Designing a minibinder against an ArsR family regulator

The target is an ArsR family transcriptional regulator, or possibly one domain of it, from an unclassified member of Candidatus Bathyarchaeota.

Target sequence: MRTPLHTAIVELLAKNPSGLTDVEIYEKLKEQYEELSFNQLMKILLKLEINGIVRVTRYQKDTLKVELLTE

The starting binder has 87 residues: MSPVDRLFELAAEQERFRSAVDALKDVLRRNPHAARQGLRIAERERDMRGDDPKNAPIGIEVILEFLAPDDPEVERILREWERAAAQ

Modelled complex:
């Protein structure tokens, strides 16, 4: 049984409390979720942010930094 | 122009989505809570991915998916959207 993708993202961010970039998240998840596209990741990150679970900020021109929100 | 109006404008550039976008506009016009959530989502989508017309349909889809559990009319619009997206 495979962990739901949104749960896997939260668990990964919990292990990296200073945050990860969108590229780093994609690369780590691609290892187990081979069909994952970058657009699918962006949609999930938007959903997580609107629900207050993560904070997404622009890190550079084309890169996002993603942090798990505590409390 | 508000971020949600901009998102609607960009998504409606694709004719296949125009009907669903118009229907969603009517829902937001009538429902202040839905309108606030639509604006919040549009602001985040703009901040994350900018004003690229190619990305606008993803933002609309997220608004529909967020509202649909609580509103059967939005659920219907989401189904219409899904059919249009499959074309």
């Amino acid at each position: 049984m495979r962990t739901p993708l949104h749960t896997a993202i939260v668990e990964l961010l919990a292990k990296n409390p200073s945050g990860l970039t969108d590229v780093e998240i994609y690369e780590k998840l691609k290892e187990q979720y081979e069909e994952l596209s970058f657009n699918q990741l962006m949609k999930i990150l938007l959903k997580l942010e609107i629900n207050g679970i993560v904070r997404v900020t622009r890190y550079q021109k084309d890169t996002l930094k993603v942090e798990l929100l505590t409390e | 122009m508000s971020p949600v109006d901009r998102l609607f404008e960009l998504a409606a550039e694709q004719e296949r989505f125009r009907s669903a976008v118009d229907a969603l506009k009517d829902v937001l016009r009538r429902n202040p809570h839905a309108a606030r959530q639509g604006l919040r989502i549009a602001e985040r989508e703009r901040d994350m991915r900018g004003d690229d017309p190619k990305n606008a349909p993803i933002g609309i889809e997220v608004i529909l998916e967020f509202l649909a559990p609580d509103d059967p009319e939005v659920e219907r619009i989401l189904r219409e959207w899904e059919r249009a997206a499959a074309q």

The site covers a helical face of the target and the strands beside it. The target's Met42, Leu45, Leu46 and Ile50 offer hydrophobic surface, among the charged Lys43, Lys47 and Glu49, while its strands contribute Val56, Thr57, Arg58 and Leu64. The binder meets them with helices 3 and 4.

Every structure and every change in binding here is computed by a model, and none is measured. Each round makes substitutions in the best design so far, called the parent, and is judged against it.

Round 1. Does the p.Gly50Arg variant outperform the parent at binding?

Prediction: No, it underperforms badly. Binder Gly50 lies in the loop after helix 3 without a lasting target contact, and the variant cannot be placed reliably on the target. Lost contacts do not explain this, but the loop may need glycine's flexibility or small size.

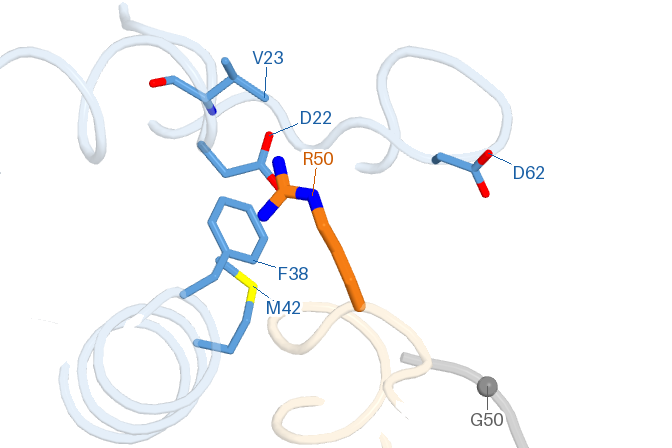
The p.Gly50Arg variant is laid onto the parent's pose near target Asp22, Val23, Phe38, Met42 and Asp62, with the old side chain gray, the new one orange and target residues blue. In every panel, a dashed line is a polar contact in that particular model; the discussion ignores those that don't recur across predictions.

Round 2. Is p.Ser19Glu/p.Glu73Ser favourable or unfavourable for binding?

Prediction: Strongly unfavourable. Neither binder Ser19, in helix 2, nor Glu73, in helix 5, steadily touches the target, yet the variant has no dependable binding arrangement. The contacts offer no explanation.

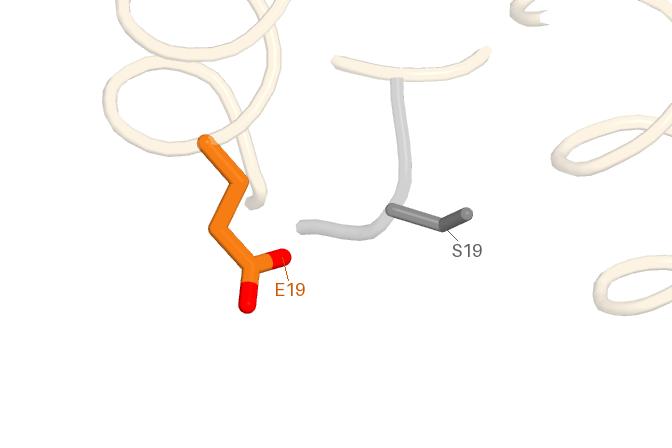
The p.Ser19Glu substitution is overlaid on the parent's pose, with no target residue close enough to draw.

Round 3. Before p.Phe8Leu/p.Asp51Glu goes on the order sheet, does it hurt binding?

Prediction: Yes, binding is expected to suffer greatly. Binder Phe8, in helix 1, and Asp51, in the loop after helix 3, make no regular target contact, and the variant's placement is uncertain. An effect on the binder's own fold is possible, from either substitution.

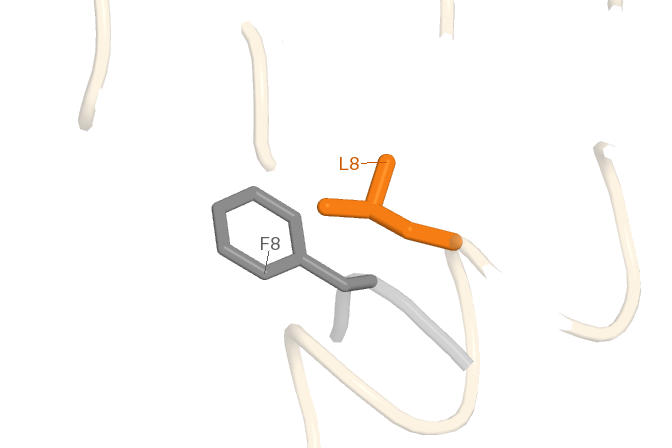
The p.Phe8Leu substitution is shown on the parent's pose, with no target residue in drawing range.

Round 4. We need a binder at least as good as the parent. Does p.Glu61Arg clear that bar?

Prediction: No, it falls short. Binder Glu61, in helix 4, rests against target Lys43 and forms a salt bridge with it. The variant yields no trustworthy pose, but a reasonable inference is that arginine replaces an attraction with repulsion between two positive charges.

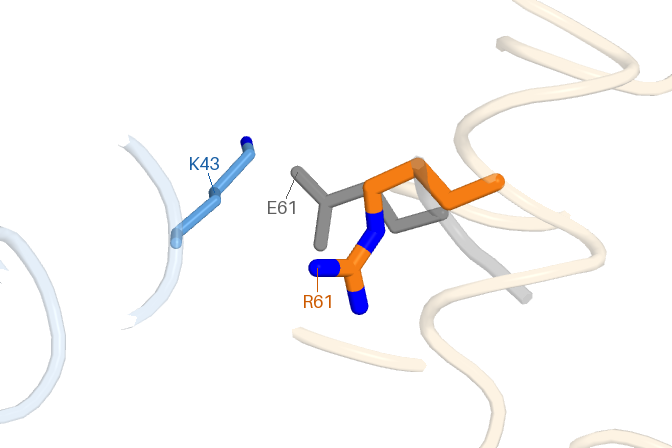
The p.Glu61Arg variant is superimposed on the parent's pose beside target Lys43.

Round 5. Does p.Arg44Leu bind better than the parent?

Prediction: No, it is modelled as far worse. Binder Arg44, in helix 3, lies against target Glu49 and Ile50 and pairs its charge with Glu49. Leucine offers hydrophobic surface but cannot make that salt bridge, which may be why the variant finds no convincing position.

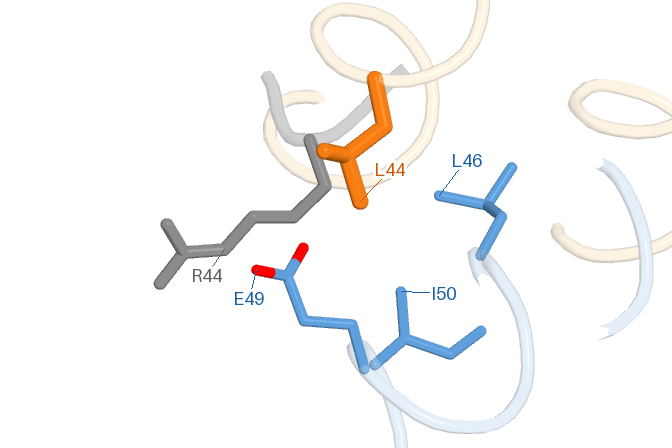
The p.Arg44Leu variant is laid onto the parent's pose near target Leu46, Glu49 and Ile50.

Round 6. Would you call p.Glu61Gln/p.Glu65Tyr favourable or unfavourable?

Prediction: Unfavourable, by a wide margin. On binder helix 4, Glu61 forms a salt bridge with target Lys43, and Glu65 with both Lys43 and Lys47. The variant's contacts are uncertain, but both replacements are neutral, so leaving the lysines without charged partners is a plausible cause.

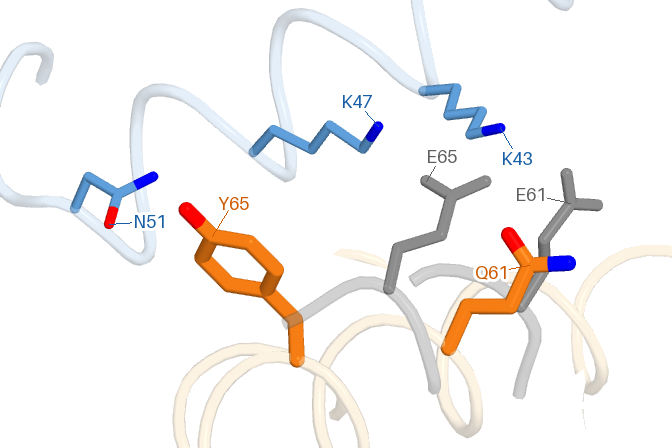
The p.Glu61Gln/p.Glu65Tyr variant is overlaid on the parent's pose by target Lys43, Lys47 and Asn51.

Round 7. Suppose we order p.Glu61Gln/p.Phe66Leu: does binding suffer?

Prediction: Yes, computed binding worsens, and no reliable pose emerges. Binder Glu61 loses the charge that pairs with target Lys43, while Phe66, also in helix 4, only grazes target Ile50 and Asn51 in the parent. The lost salt bridge would fit the earlier rounds, though the leucine may contribute.

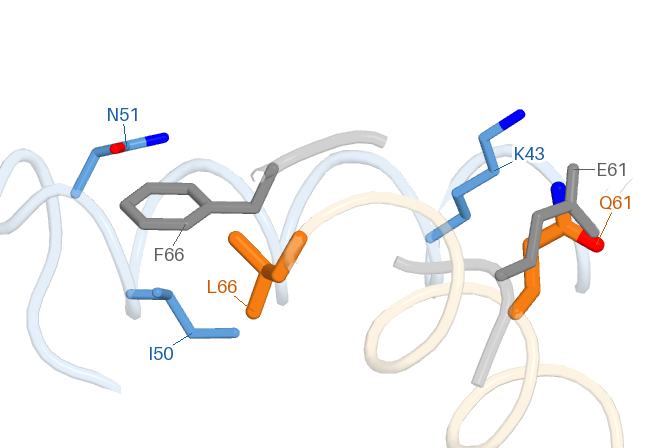
The p.Glu61Gln/p.Phe66Leu substitutions are shown with target Lys43, Ile50 and Asn51.

Round 8. Is p.Glu45Phe/p.Phe66His at least as good a binder as the parent?

Prediction: Yes, and it far surpasses it. In binder helix 3, Phe45 sits against target Leu46 as the glutamate did, but a nonpolar ring probably suits that leucine better than a charged side chain. Binder His66 settles against target Ile50, which Phe66 only brushed, while binder Arg44 stops packing there. Neither substitution is tested alone, so the credit cannot be divided. Both carry forward in the new parent.

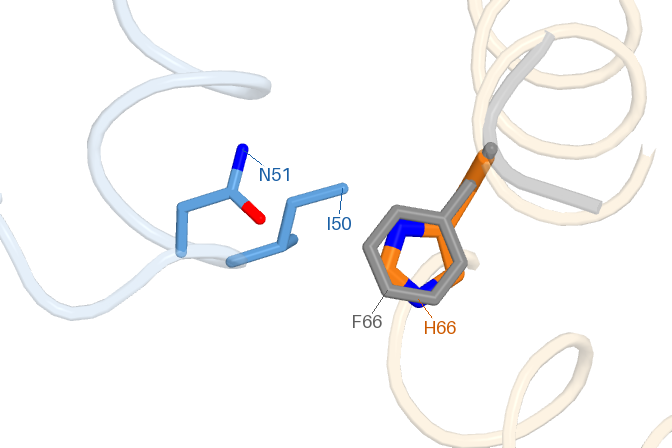
The p.Phe66His substitution is shown beside target Ile50 and Asn51.

Round 9. Does p.Asp47Phe outperform this new parent at binding?

Prediction: Yes, by a large margin. In the parent, binder Asp47 in helix 3 scarcely reaches target Arg58. Phe47 lies across target Val56, Thr57 and Arg58, with a backbone hydrogen bond to Arg58, and binder Arg49 gains a hydrogen bond to target Asn39. The broad ring seems to cover strand surface that a short, charged aspartate leaves open. This variant becomes the parent.

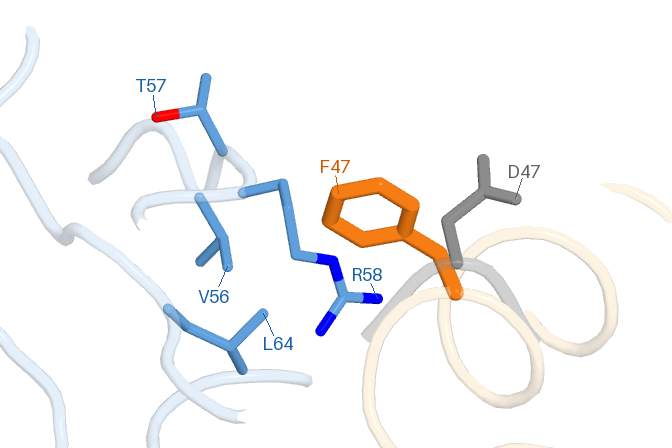
The p.Asp47Phe substitution is shown with target Val56, Thr57, Arg58 and Leu64.

Round 10. Is p.Arg36Ala/p.Glu61Asp favourable or unfavourable for binding?

Prediction: Very unfavourable. Binder position 36, in helix 3, has no stable target contact before or after, and Asp61 keeps both the packing and the salt bridge with target Lys43. Elsewhere, binder Ile41 gains contact with target Leu46, and binder Phe45 with target Met42 and Lys43. However, binder Arg40 loses its packing and hydrogen bond with target Ile50, and binder Phe47 leaves target Val56. The shorter aspartate may shift the binder, though the alanine could also be responsible.

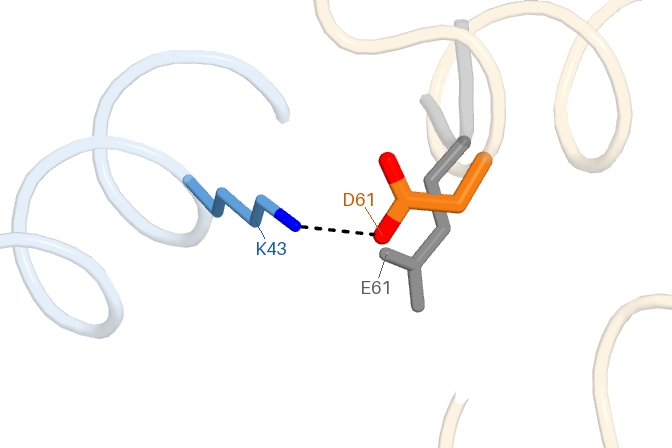
The p.Glu61Asp substitution is shown next to target Lys43.

Round 11. Before we order p.Phe47Glu/p.Ala56Val, does it hurt binding?

Prediction: Yes, modelled binding suffers severely. Binder Glu47 keeps the backbone hydrogen bond to target Arg58 but loses the ring's packing, and position 56, in helix 4, has no steady contact either way. Binder Met48 gains a backbone hydrogen bond to target Arg58, and binder Glu65 leans on target Lys47. Against that, binder Arg49 loses its bond to target Asn39, and binder Glu61 its packing with target Lys43. The missing ring is the likelier cause, though this pair cannot establish it.

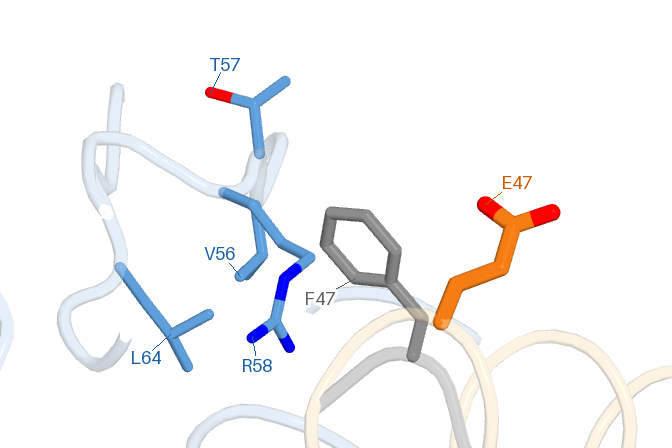
The p.Phe47Glu substitution is shown among target Val56, Thr57, Arg58 and Leu64.

Round 12. Does p.Pro69Lys meet the standard the parent sets for binding?

Prediction: Yes, it roughly matches it. Binder Pro69, in helix 4, has no persistent target contact, and Lys69 merely skims target Asn51. So light a touch apparently adds little, and the parent keeps its proline.

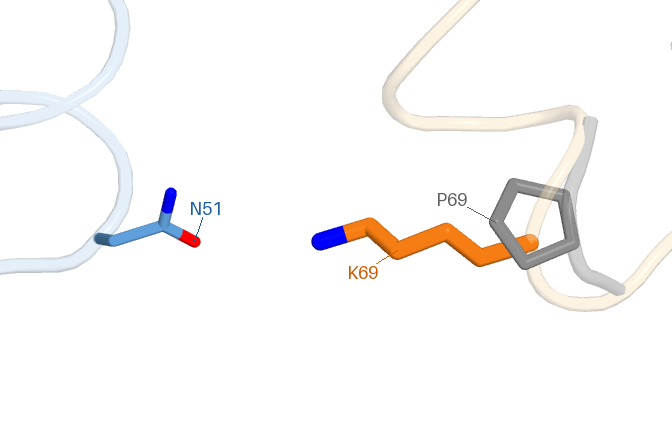
The p.Pro69Lys substitution is shown near target Asn51.

Round 13. Does p.Phe47Glu/p.Pro57Asp beat the parent at binding?

Prediction: No, it does far worse. Binder Glu47 again retains only the backbone hydrogen bond to target Arg58, while position 57, in helix 4, makes no lasting contact as either residue. Binder Glu65 gains packing with target Lys47, but binder Glu61 loses its packing with target Lys43, and binder Arg49 its bond to target Asn39. The resemblance to round 11 points toward the shared substitution.

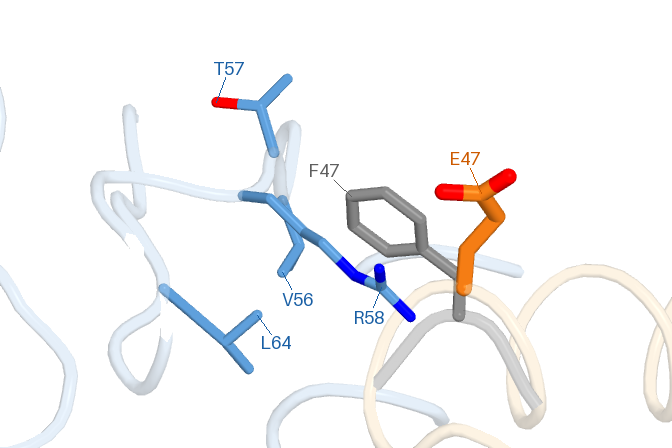
Target Val56, Thr57, Arg58 and Leu64 are drawn around the p.Phe47Glu substitution.

Round 14. Which is p.Phe47Leu for binding, favourable or unfavourable?

Prediction: Unfavourable. Binder Leu47 holds the backbone hydrogen bond to target Arg58 but does not reproduce the packing along target Val56, Thr57 and Arg58. Being hydrophobic appears insufficient here, and the ring's reach and flat shape probably matter too.

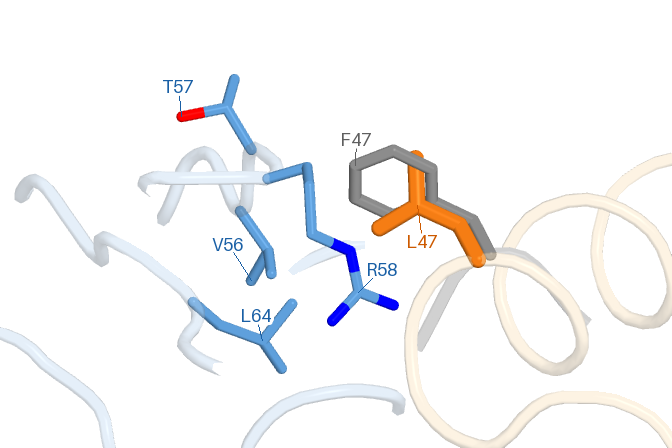
The p.Phe47Leu substitution is shown with target Val56, Thr57, Arg58 and Leu64.

Round 15. If p.Phe47Ser goes on the order sheet, should we expect it to hurt binding?

Prediction: Yes, a great deal. Binder Ser47 keeps just the backbone hydrogen bond to target Arg58. Binder Arg44 replaces Arg40 in packing against target Ile50, binder Arg49 loses its bond to target Asn39, and binder Val62 parts from target Lys43. Small, polar serine presumably covers the strand even less well than leucine.

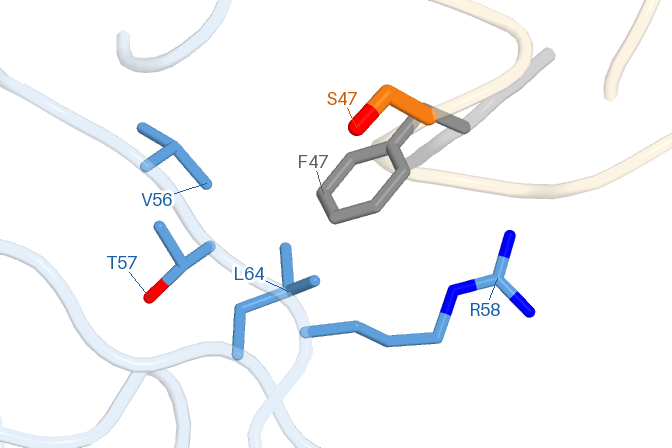
The p.Phe47Ser substitution is shown beside target Val56, Thr57, Arg58 and Leu64.

Round 16. We need binding no weaker than the parent's. Does p.Arg49His/p.Val62Arg deliver it?

Prediction: No, it falls far short. Binder Arg49, in helix 3, hydrogen bonds to target Asn39 and rests on Met42. Binder Val62, in helix 4, nestles among target Lys43, Leu46 and Lys47. The variant cannot be positioned with confidence. A long, positive arginine probably fits poorly between two lysines, and histidine may lack the reach of Arg49, but the effects are not separated.

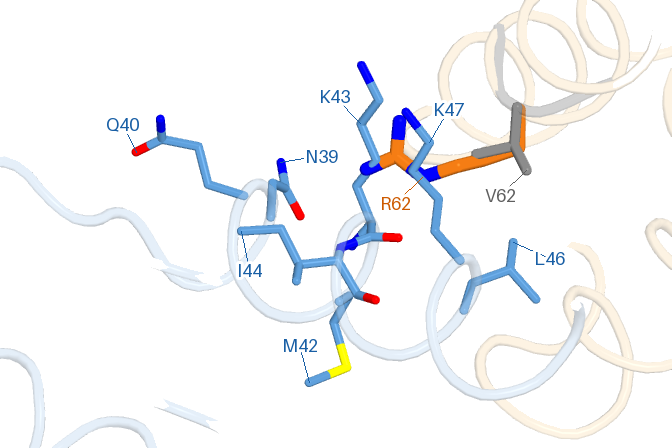
The p.Val62Arg substitution is laid onto the parent's pose near target residues including Met42, Lys43, Leu46 and Lys47.

Round 17. Does p.Phe47Glu on its own outperform the parent?

Prediction: No, its computed binding is far poorer. Binder Glu47 preserves the backbone hydrogen bond to target Arg58 without the strand packing, and binder Val62 loses contact with target Lys43. This substitution is therefore enough for a large predicted loss without its companions from rounds 11 and 13.

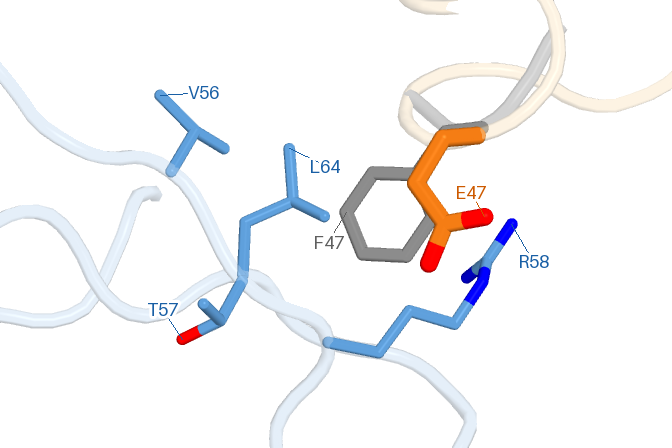
The p.Phe47Glu substitution is shown by target Val56, Thr57, Arg58 and Leu64.

Round 18. Is p.Phe47Ser/p.Glu65Gln favourable or unfavourable for binding?

Prediction: Strongly unfavourable. Binder Ser47 hardly meets target Arg58, and binder Gln65 makes a hydrogen bond to target Lys47 in place of the salt bridges to Lys43 and Lys47. Binder Arg40 also loses its packing with target Ile50, and binder Arg49 its bond to target Asn39. Since the serine alone is already very costly, the glutamine's share is unknown.

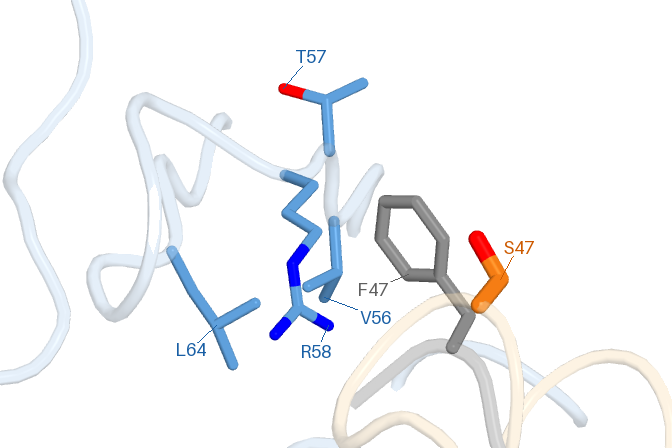
Target Val56, Thr57, Arg58 and Leu64 are drawn around the p.Phe47Ser substitution.

The best design overall comes from round 9. It carries p.Glu45Phe/p.Asp47Phe/p.Phe66His, has a confidently modelled interface, and is predicted to bind far better than the starting design.

Final sequence: MSPVDRLFELAAEQERFRSAVDALKDVLRRNPHAARQGLRIAERFRFMRGDDPKNAPIGIEVILEHLAPDDPEVERILREWERAAAQ

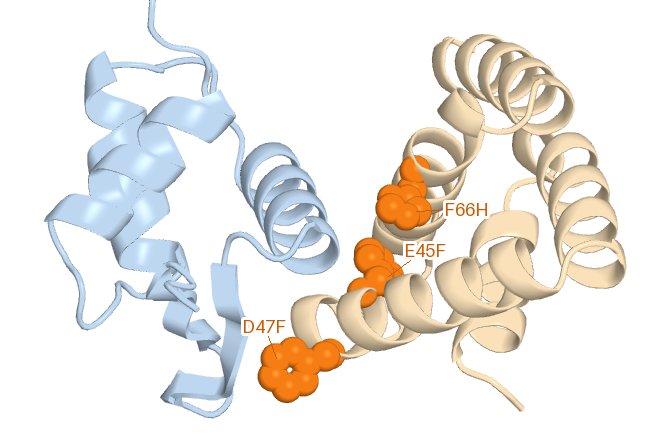
The whole final complex is shown with the target pale blue, the binder pale orange and the side chains that differ from the start as orange spheres.

What, then, does this target want from a binder? On binder helix 3, the predictions favour nonpolar side chains over the target's hydrophobic surface: Ile41 on target Ile50, Phe45 on target Leu46, and Met48 among target Met42, Leu45, Leu46, Val56 and Leu64. The clearest preference is for an aromatic ring at binder position 47, across the target strand from Val56 to Arg58. Around these, binder Arg40 bonds to the backbone of target Ile50, binder Arg44 to target Glu49 and the Val56 backbone, and binder Arg49 to target Asn39.

On binder helix 4, the predictions favour glutamates at 61 and 65 facing the target's Lys43 and Lys47, with the binder's nonpolar Ile58 and Val62 packed alongside. Binder His66 against target Ile50 is supported only in combination with Phe45.

The predictions argue against leucine, serine or an acid at binder position 47, against positive charge opposite the target's lysines, and against giving up the salt bridges. They also favour keeping binder Gly50, a reminder that a residue with no steady target contact is not necessarily free to change.